Antibody mutations on an acidic, loop-rich face of a bacterial inorganic diphosphatase

The target was an inorganic diphosphatase from Eubacteriales, an enzyme that splits pyrophosphate into phosphate. The site posed a mixed chemical problem. Its loops offered small and greasy residues such as L13, G14, V24 and P26, next to the acidic pair D51 and E52. Its helices added R91 and L92 alongside the acidic E88 and D94. A binder had to cover the greasy parts while answering charges of both signs. The binder was an antibody Fv, with a heavy chain (HC) and a light chain (LC), numbered sequentially along each chain as shown.

Target sequence: MKRSVTVIVDRPLGSTHPAHPGLVYPVNYGYVPGVIAADGEEQDAYILGSDEPVRQFTGVLAAVVYRRDDVEEKWVVVPVDADFTEAEIARLIDFQEQYFNSTVHLCGD

Starting design, HC then LC: VH: EVQLQESGPSLVKPSQTLSLTCSVTGDSVTNILYSWIRKFPGNKLEYMGYIASDGGINYHPSLKSRISITRDTSKNQYYLQLNSVTTEDTATYYCARYFQYYWGQGTSVTVSS VL: DIVLTQSPATLSVTPGDSVSLSCRASQSINSNLHWYQQKSHESPRLLIKYVSIRASGIPSRFSGSGSGTDFTLSINSVETEDFGMYFCQQAYLEPTTFGGGTKLEIK

In silico complex, binder last:
Amino acid sequence: MKRSVTVIVDRPLGSTHPAHPGLVYPVNYGYVPGVIAADGEEQDAYILGSDEPVRQFTGVLAAVVYRRDDVEEKWVVVPVDADFTEAEIARLIDFQEQYFNSTVHLCGD
Amino acid sequence: EVQLQESGPSLVKPSQTLSLTCSVTGDSVTNILYSWIRKFPGNKLEYMGYIASDGGINYHPSLKSRISITRDTSKNQYYLQLNSVTTEDTATYYCARYFQYYWGQGTSVTVSS
Amino acid sequence: DIVLTQSPATLSVTPGDSVSLSCRASQSINSNLHWYQQKSHESPRLLIKYVSIRASGIPSRFSGSGSGTDFTLSINSVETEDFGMYFCQQAYLEPTTFGGGTKLEIK
Repeated sequence: MKRSVTVIVDRPLGSTHPAHPGLVYPVNYGYVPGVIAADGEEQDAYILGSDEPVRQFTGVLAAVVYRRDDVEEKWVVVPVDADFTEAEIARLIDFQEQYFNSTVHLCGD
Repeated sequence: EVQLQESGPSLVKPSQTLSLTCSVTGDSVTNILYSWIRKFPGNKLEYMGYIASDGGINYHPSLKSRISITRDTSKNQYYLQLNSVTTEDTATYYCARYFQYYWGQGTSVTVSS
Repeated sequence: DIVLTQSPATLSVTPGDSVSLSCRASQSINSNLHWYQQKSHESPRLLIKYVSIRASGIPSRFSGSGSGTDFTLSINSVETEDFGMYFCQQAYLEPTTFGGGTKLEIK
């Protein structure tokens, strides 16, 4: 059973990026309260499998994104019964990950 | 159920301003990005621009000098204004909700003297 | 602007046939390619996002493939409800653009 995760969304689907004019978030993006990432901030997470903007989402940790040029990792949280491939995840997060040297690793190998 | 409905004139004279309204039900016009798209005779689609949840605006470069997209949150509507129209602006105009899952029924606009 | 070229312009088929519709981009758009269907007298609807991910409620007979500049929408065993226009869209670079469409019509 994959880890249950609650994400607080601060960049809802369809919102604009604060630092990059013209960049629209095609997915909900936020952070996991109480989980501290390597940079000392709360763990960032993508939410996939939802086509609506939300303020909070509870799902399962499906993958981790490792960025080789940064200490940060990003989590990928999906609905409990969703089945995303590595390739599908990579396509859905490419809007942001295209600017980093990153790899996607599925959880629950 | 999210529904979008366009309204406005079906006939506009050259050099005038085209003004269209999109009425949104089942969602707040500030909840996500809303856009205008038009279809020309011959089935060519053109993405005209959008207003995002936070009010951010983006316009097609060829239209930026004469287009305005605005909204009224109290009426749950957003608007298209296109100045100085010509016959080349004759099209069916659609409002759409991001990621274009929901489109309005479309409104046909003819620009003619 | 990124130009999307769809071919063929018209495709005449009998229900039950399987077909492929082509969309070619003037430059790489990675996988930021989306497909829409517009039936006669209806508004467009999203079929597939990001090349291969079906929108909610879209039957599995619709599938997409491709990357970079060459993309394909496949319809396995066309049904009578599938006739209409099909458009591709890129959202990789602004301005977002659409292809010229392929009309799928009954033979």

The structures were computed models, and whether each change helped or hurt binding was likewise a computational prediction that no measurement has confirmed.

The first variant carried HC I32G, LC N30R and LC L93D. My guess, from the prediction, was that this trio strengthened binding, and it became the incumbent. HC I32 had packed against target L13 and P53, and G32 kept only slight contact there. LC N30 had grazed target D94, whereas R30 formed a salt bridge with it and packed on Q98. LC residue 93 had no steady contact before or after. The opposite charge facing D94 probably helped, but the trio was not separated.

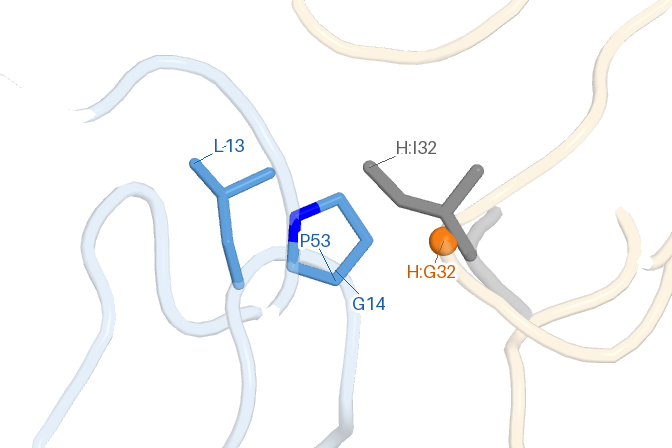
HC I32G near target L13, G14 and P53, with the old side chain in gray, the new one in orange and the target's residues in blue. Each close-up shows one of several predicted models, with close polar atoms joined by dashes; the text goes by what most predictions agree on, which may be fewer bonds.

The next variant combined HC Y101T with LC R30N. Predicted affinity class for the pair: badly compromised, so the incumbent stayed. HC Y101 had hydrogen-bonded to target D51 and packed on it; T101 kept only the packing. LC N30 lost both the salt bridge to D94 and the packing on Q98. Losing polar and charged partners on both chains plausibly explains the drop, though not how much each mutation cost.

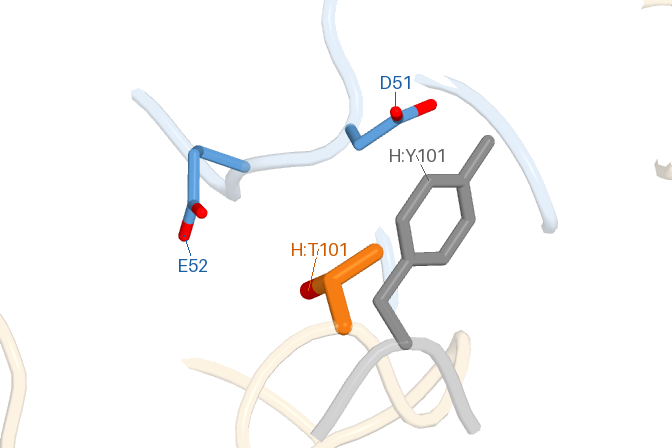
HC Y101T near target D51 and E52.

HC D54S was tried alone. For this binder, the mutation was predicted to hinder binding severely, and it was not kept. D54 had hydrogen-bonded to target T16. With S54 the model settled on no reliable placement, so its new contacts could not be read. Serine is shorter and uncharged, and may have been a poor substitute at T16.

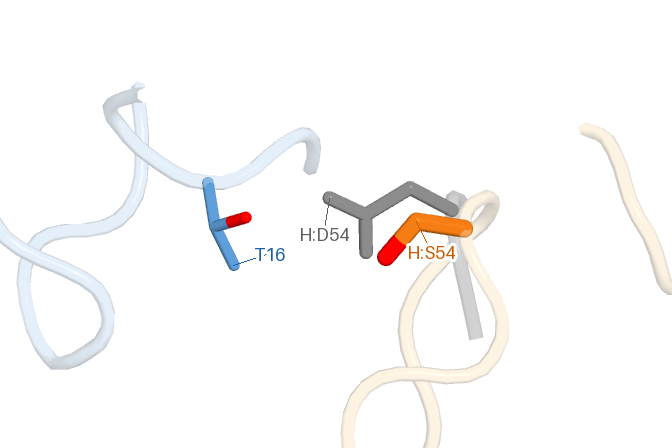
HC D54S near target T16, with the variant laid onto the earlier design's pose.

Another variant joined HC N31D, HC Y101F and LC R30G. It seemed, by prediction, to bind far less strongly than the incumbent, which was retained. In the incumbent, HC N31 packed on target P53, Y101 hydrogen-bonded to D51, and LC R30 paired with D94. The variant's own interface was too uncertain to interpret. Phenylalanine lacks tyrosine's hydroxyl and glycine lacks arginine's charge, so both swaps removed polar options, but the blame cannot be divided.

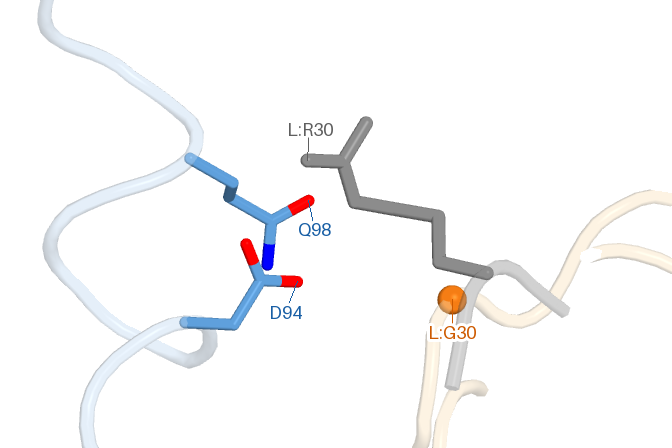
LC R30G near target D94 and Q98, with the variant laid onto the earlier design's pose.

HC N31D and LC R30G appeared again, now with HC G56S. Engineered into the incumbent, this set was predicted to loosen binding to the target greatly, and it was dropped. HC G56 had made no steady contact, while N31 had packed on target P53 and LC R30 had bridged to D94. Again the model gave no dependable pose. An added negative charge at HC 31, close to acidic E52, may have been unwelcome, but the losses remain entangled.

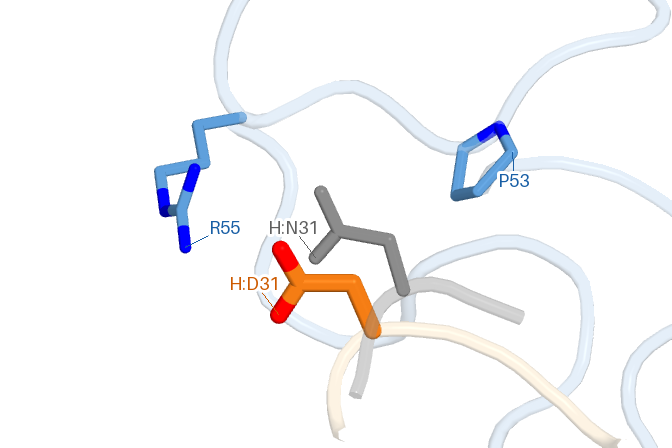
HC N31D near target P53 and R55, with the variant laid onto the earlier design's pose.

HC L33I was a single, conservative mutation. My guess, following the prediction, was that it weakened binding, by a plain rather than a drastic margin; L33 stayed in the incumbent. Leucine and isoleucine both packed on target G14 and V24, so the listed contacts do not explain the loss.

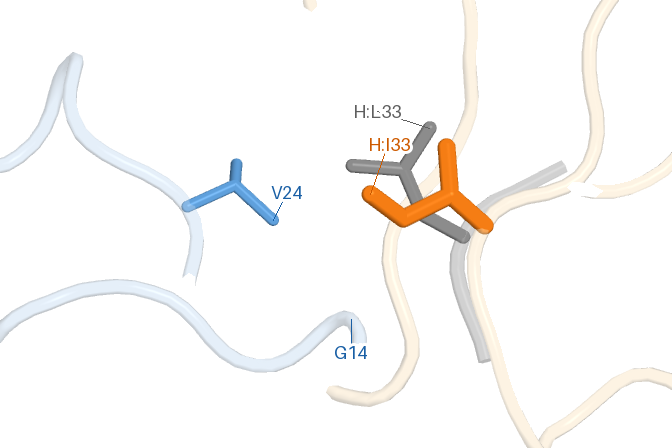
HC L33I near target G14 and V24.

The following variant held HC S53Q, HC R97Y and LC R30Y. Predicted affinity class for the set: severely compromised, with the incumbent unchanged. HC S53 had only brushed target G14 and S15, but HC R97 had a salt bridge with E52 and LC R30 had one with D94. No trustworthy arrangement emerged for the replacements. Tyrosine carries no positive charge to offer either acid, which may account for much of the loss.

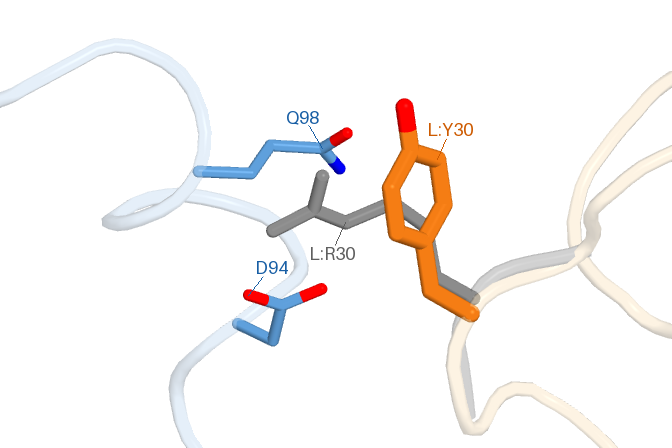
LC R30Y near target D94 and Q98, with the variant laid onto the earlier design's pose.

Three LC mutations came next: R30S, Y50R and E94T. For this binder, they were predicted to hinder binding strongly, and none was carried forward. R30 had bridged to target D94, Y50 had packed on P26 and L92, and E94 had lightly met G22. The model could not place the variant securely. One plausible problem is that R50 put a positive charge near target R91 while S30 removed one near D94.

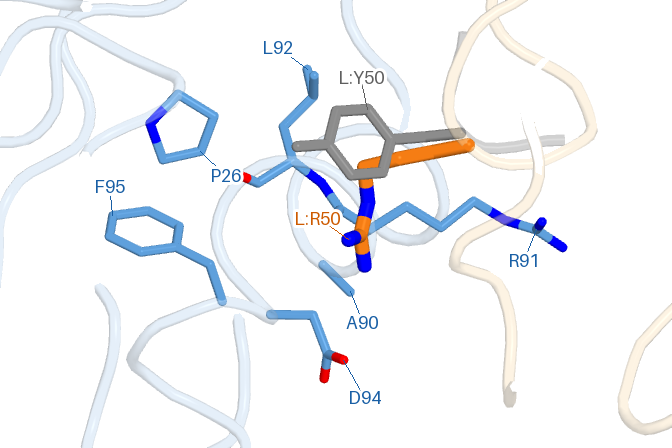
LC Y50R near target P26, A90, R91, L92, D94 and F95, with the variant laid onto the earlier design's pose.

HC D27N was then combined with LC K49P and LC I53L. It seemed, by prediction, that this variant bound much less strongly than the incumbent, which stood. HC D27 had sat near target E52, an unfavorable pairing of like charges. LC K49 had held a salt bridge with D51, and LC I53 had packed on E88 and L92. The variant's contacts were unresolved. Proline cannot replace lysine's charge, a likely liability, though the other mutations were not tested apart.

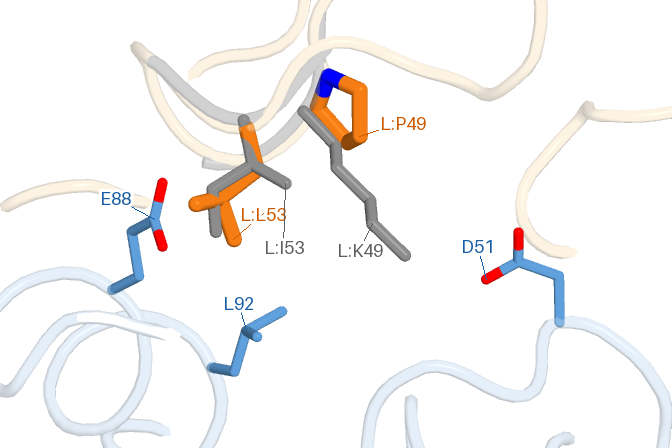
LC I53L and K49P near target D51, E88 and L92, with the variant laid onto the earlier design's pose.

HC Y98N was another single mutation. Engineered into the incumbent, it was predicted to tighten binding to the target, and it was carried forward. Y98 had packed on target L13, V24 and P26. N98 kept L13 and used its side chain to hydrogen-bond to the backbone of D51. Nearby, HC S53 gained hydrogen bonds to the G14 backbone, and the D54 side chain gained one to the T16 backbone. The new polar contacts probably outweighed the lost greasy ones.

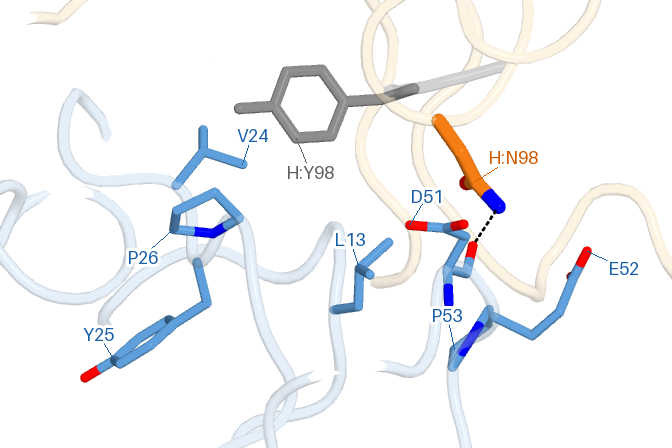
HC Y98N near target L13, V24, Y25, P26, D51, E52 and P53.

HC F99L and LC S31N were introduced together. My guess, based on the prediction, was that they weakened binding drastically; the incumbent was kept. HC F99 had packed across target L13, V24, Y25 and P26, and LC S31 had packed on R91. No clear pose was recovered. Leucine is smaller and not aromatic, so it may have covered that greasy patch less well, but S31N could have contributed.

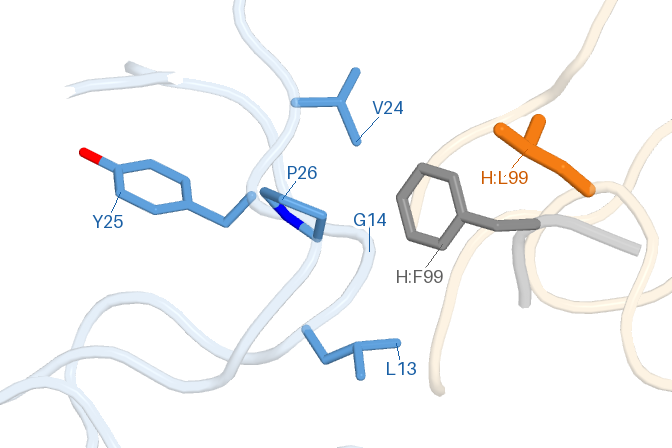
HC F99L near target L13, G14, V24, Y25 and P26, with the variant laid onto the earlier design's pose.

HC L33T was paired with HC N98I. Predicted affinity class for the pair: heavily compromised, so neither was retained. The binder shifted on the target. T33 gained hydrogen bonds to the G14 backbone but gave up L33's packing on V24. I98 lost N98's hydrogen bond to the D51 backbone and only skimmed L13, G14 and V24. HC S53 found new partners at S15 and T16, while HC Y50 lost V24. Isoleucine's lack of a polar group probably mattered at 98.

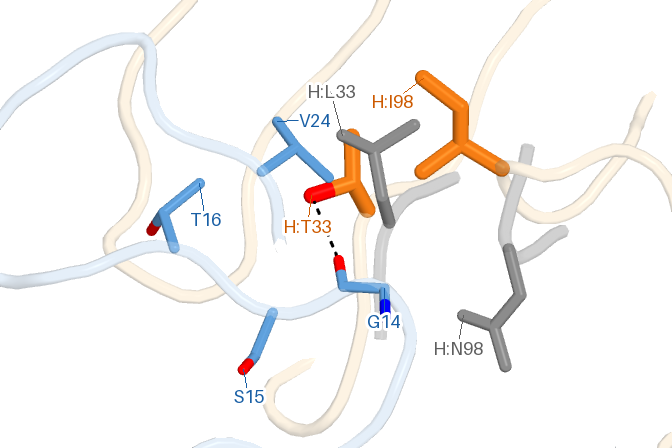
HC N98I and L33T near target G14, S15, T16 and V24, with the old binder laid onto the new pose.

LC Y92K and LC E94W followed. For this binder, the pair was predicted to help binding, and it joined the incumbent. Yet K92 touched target Q98 as lightly as Y92 had, and W94 lost even E94's faint contact with G22. The contacts do not explain the gain.

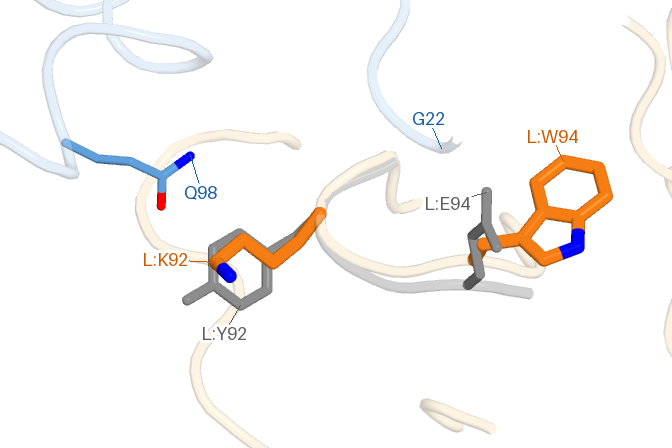
LC Y92K and E94W near target G22 and Q98.

HC L33F was combined with LC S52P. It seemed, by prediction, that the variant bound far less strongly than the incumbent, which remained in place. HC L33 had packed on target G14 and V24, and LC S52 had hydrogen-bonded to R91. The new pose was too uncertain to read. Proline has no hydroxyl to offer R91, and phenylalanine is bulkier than leucine; either could have hurt.

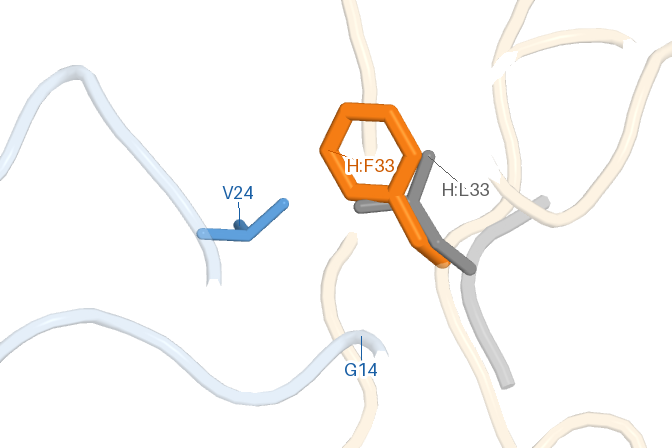
HC L33F near target G14 and V24.

Next came HC N31W, HC Y101R and LC V51I. Engineered into the incumbent, this trio was predicted to tighten binding to the target, and it was carried forward. N31 had packed only on P53; W31 reached P12, P53, V54 and R55, and its side chain hydrogen-bonded to the P53 backbone. R101 kept the packing on D51 and added a salt bridge. LC I51 packed on R91, which V51 had not steadily touched. HC L33 lost G14 but kept V24. Broader aromatic cover and a matched charge probably helped, with the shares unknown.

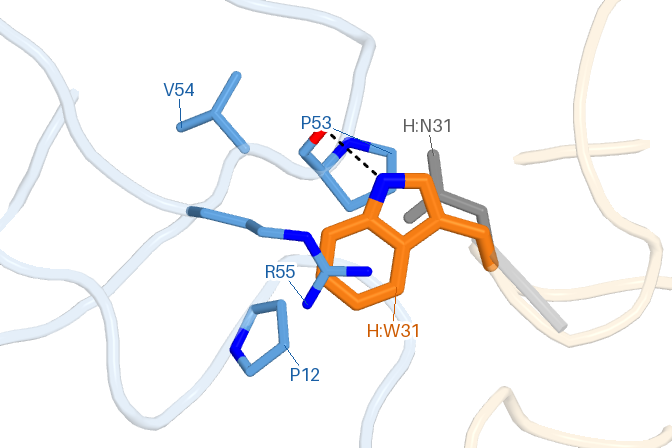
HC N31W near target P12, P53, V54 and R55.

One more variant carried HC Y102P, LC Y50N and LC S52N. My guess, from the prediction, was that it weakened binding greatly, and the incumbent was left as it was. HC P102 lost Y102's hydrogen bond and packing on target E52, and HC R97 lost its salt bridge there. LC N50 kept the backbone hydrogen bond to R91 but not Y50's packing on R91 and L92. LC N52 still hydrogen-bonded to R91. The lost aromatic packing and E52 contacts are likelier causes than S52N.

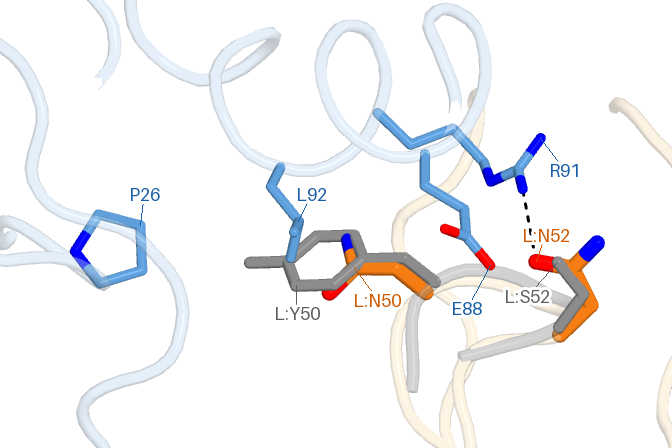
LC Y50N and S52N near target P26, E88, R91 and L92.

The overall best was therefore the variant that added HC N31W, HC Y101R and LC V51I to the earlier accepted mutations. It was predicted to bind far more strongly than the starting design.

Final design, HC then LC: VH: EVQLQESGPSLVKPSQTLSLTCSVTGDSVTWGLYSWIRKFPGNKLEYMGYIASDGGINYHPSLKSRISITRDTSKNQYYLQLNSVTTEDTATYYCARNFQRYWGQGTSVTVSS VL: DIVLTQSPATLSVTPGDSVSLSCRASQSIRSNLHWYQQKSHESPRLLIKYISIRASGIPSRFSGSGSGTDFTLSINSVETEDFGMYFCQQAKDWPTTFGGGTKLEIK

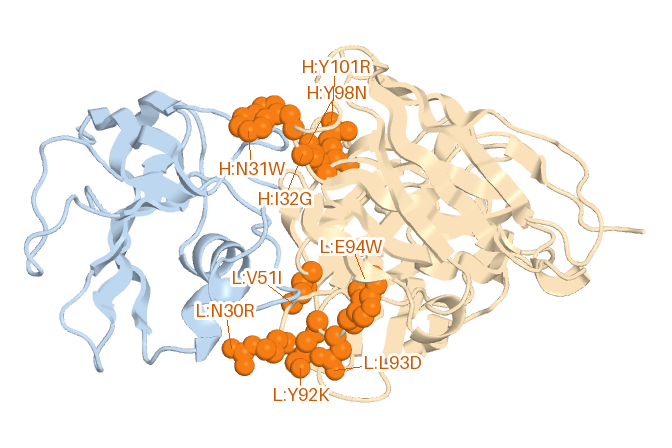
The whole final complex, with the target in pale blue, the binder in pale orange and the side chains that differ from the start as orange spheres.

What this target wants, as far as the predictions show, is greasy cover flanked by well-placed charge. They favor leucine at HC 33 against V24, since isoleucine alone was worse and threonine or phenylalanine failed in combinations. They favor F99 over L13, V24, Y25 and P26, and a broad aromatic at HC 31 over the P53 loop, where aspartate fared badly in company. At HC 98, asparagine beat tyrosine directly. HC D54 deserves protection at T16, because serine alone was costly.

Positive side chains suit the acidic spots: HC R97 at E52, HC R101 and LC K49 at D51, and LC R30 at D94. Every replacement of R30 came in a losing variant, though never alone. On the LC, Y50 and S52 are best left to engage R91 and L92. The predictions caution against stripping these charges, shrinking the aromatics, or placing proline at HC 102, LC 49 or LC 52, with the proviso that each proline was tested only alongside other mutations.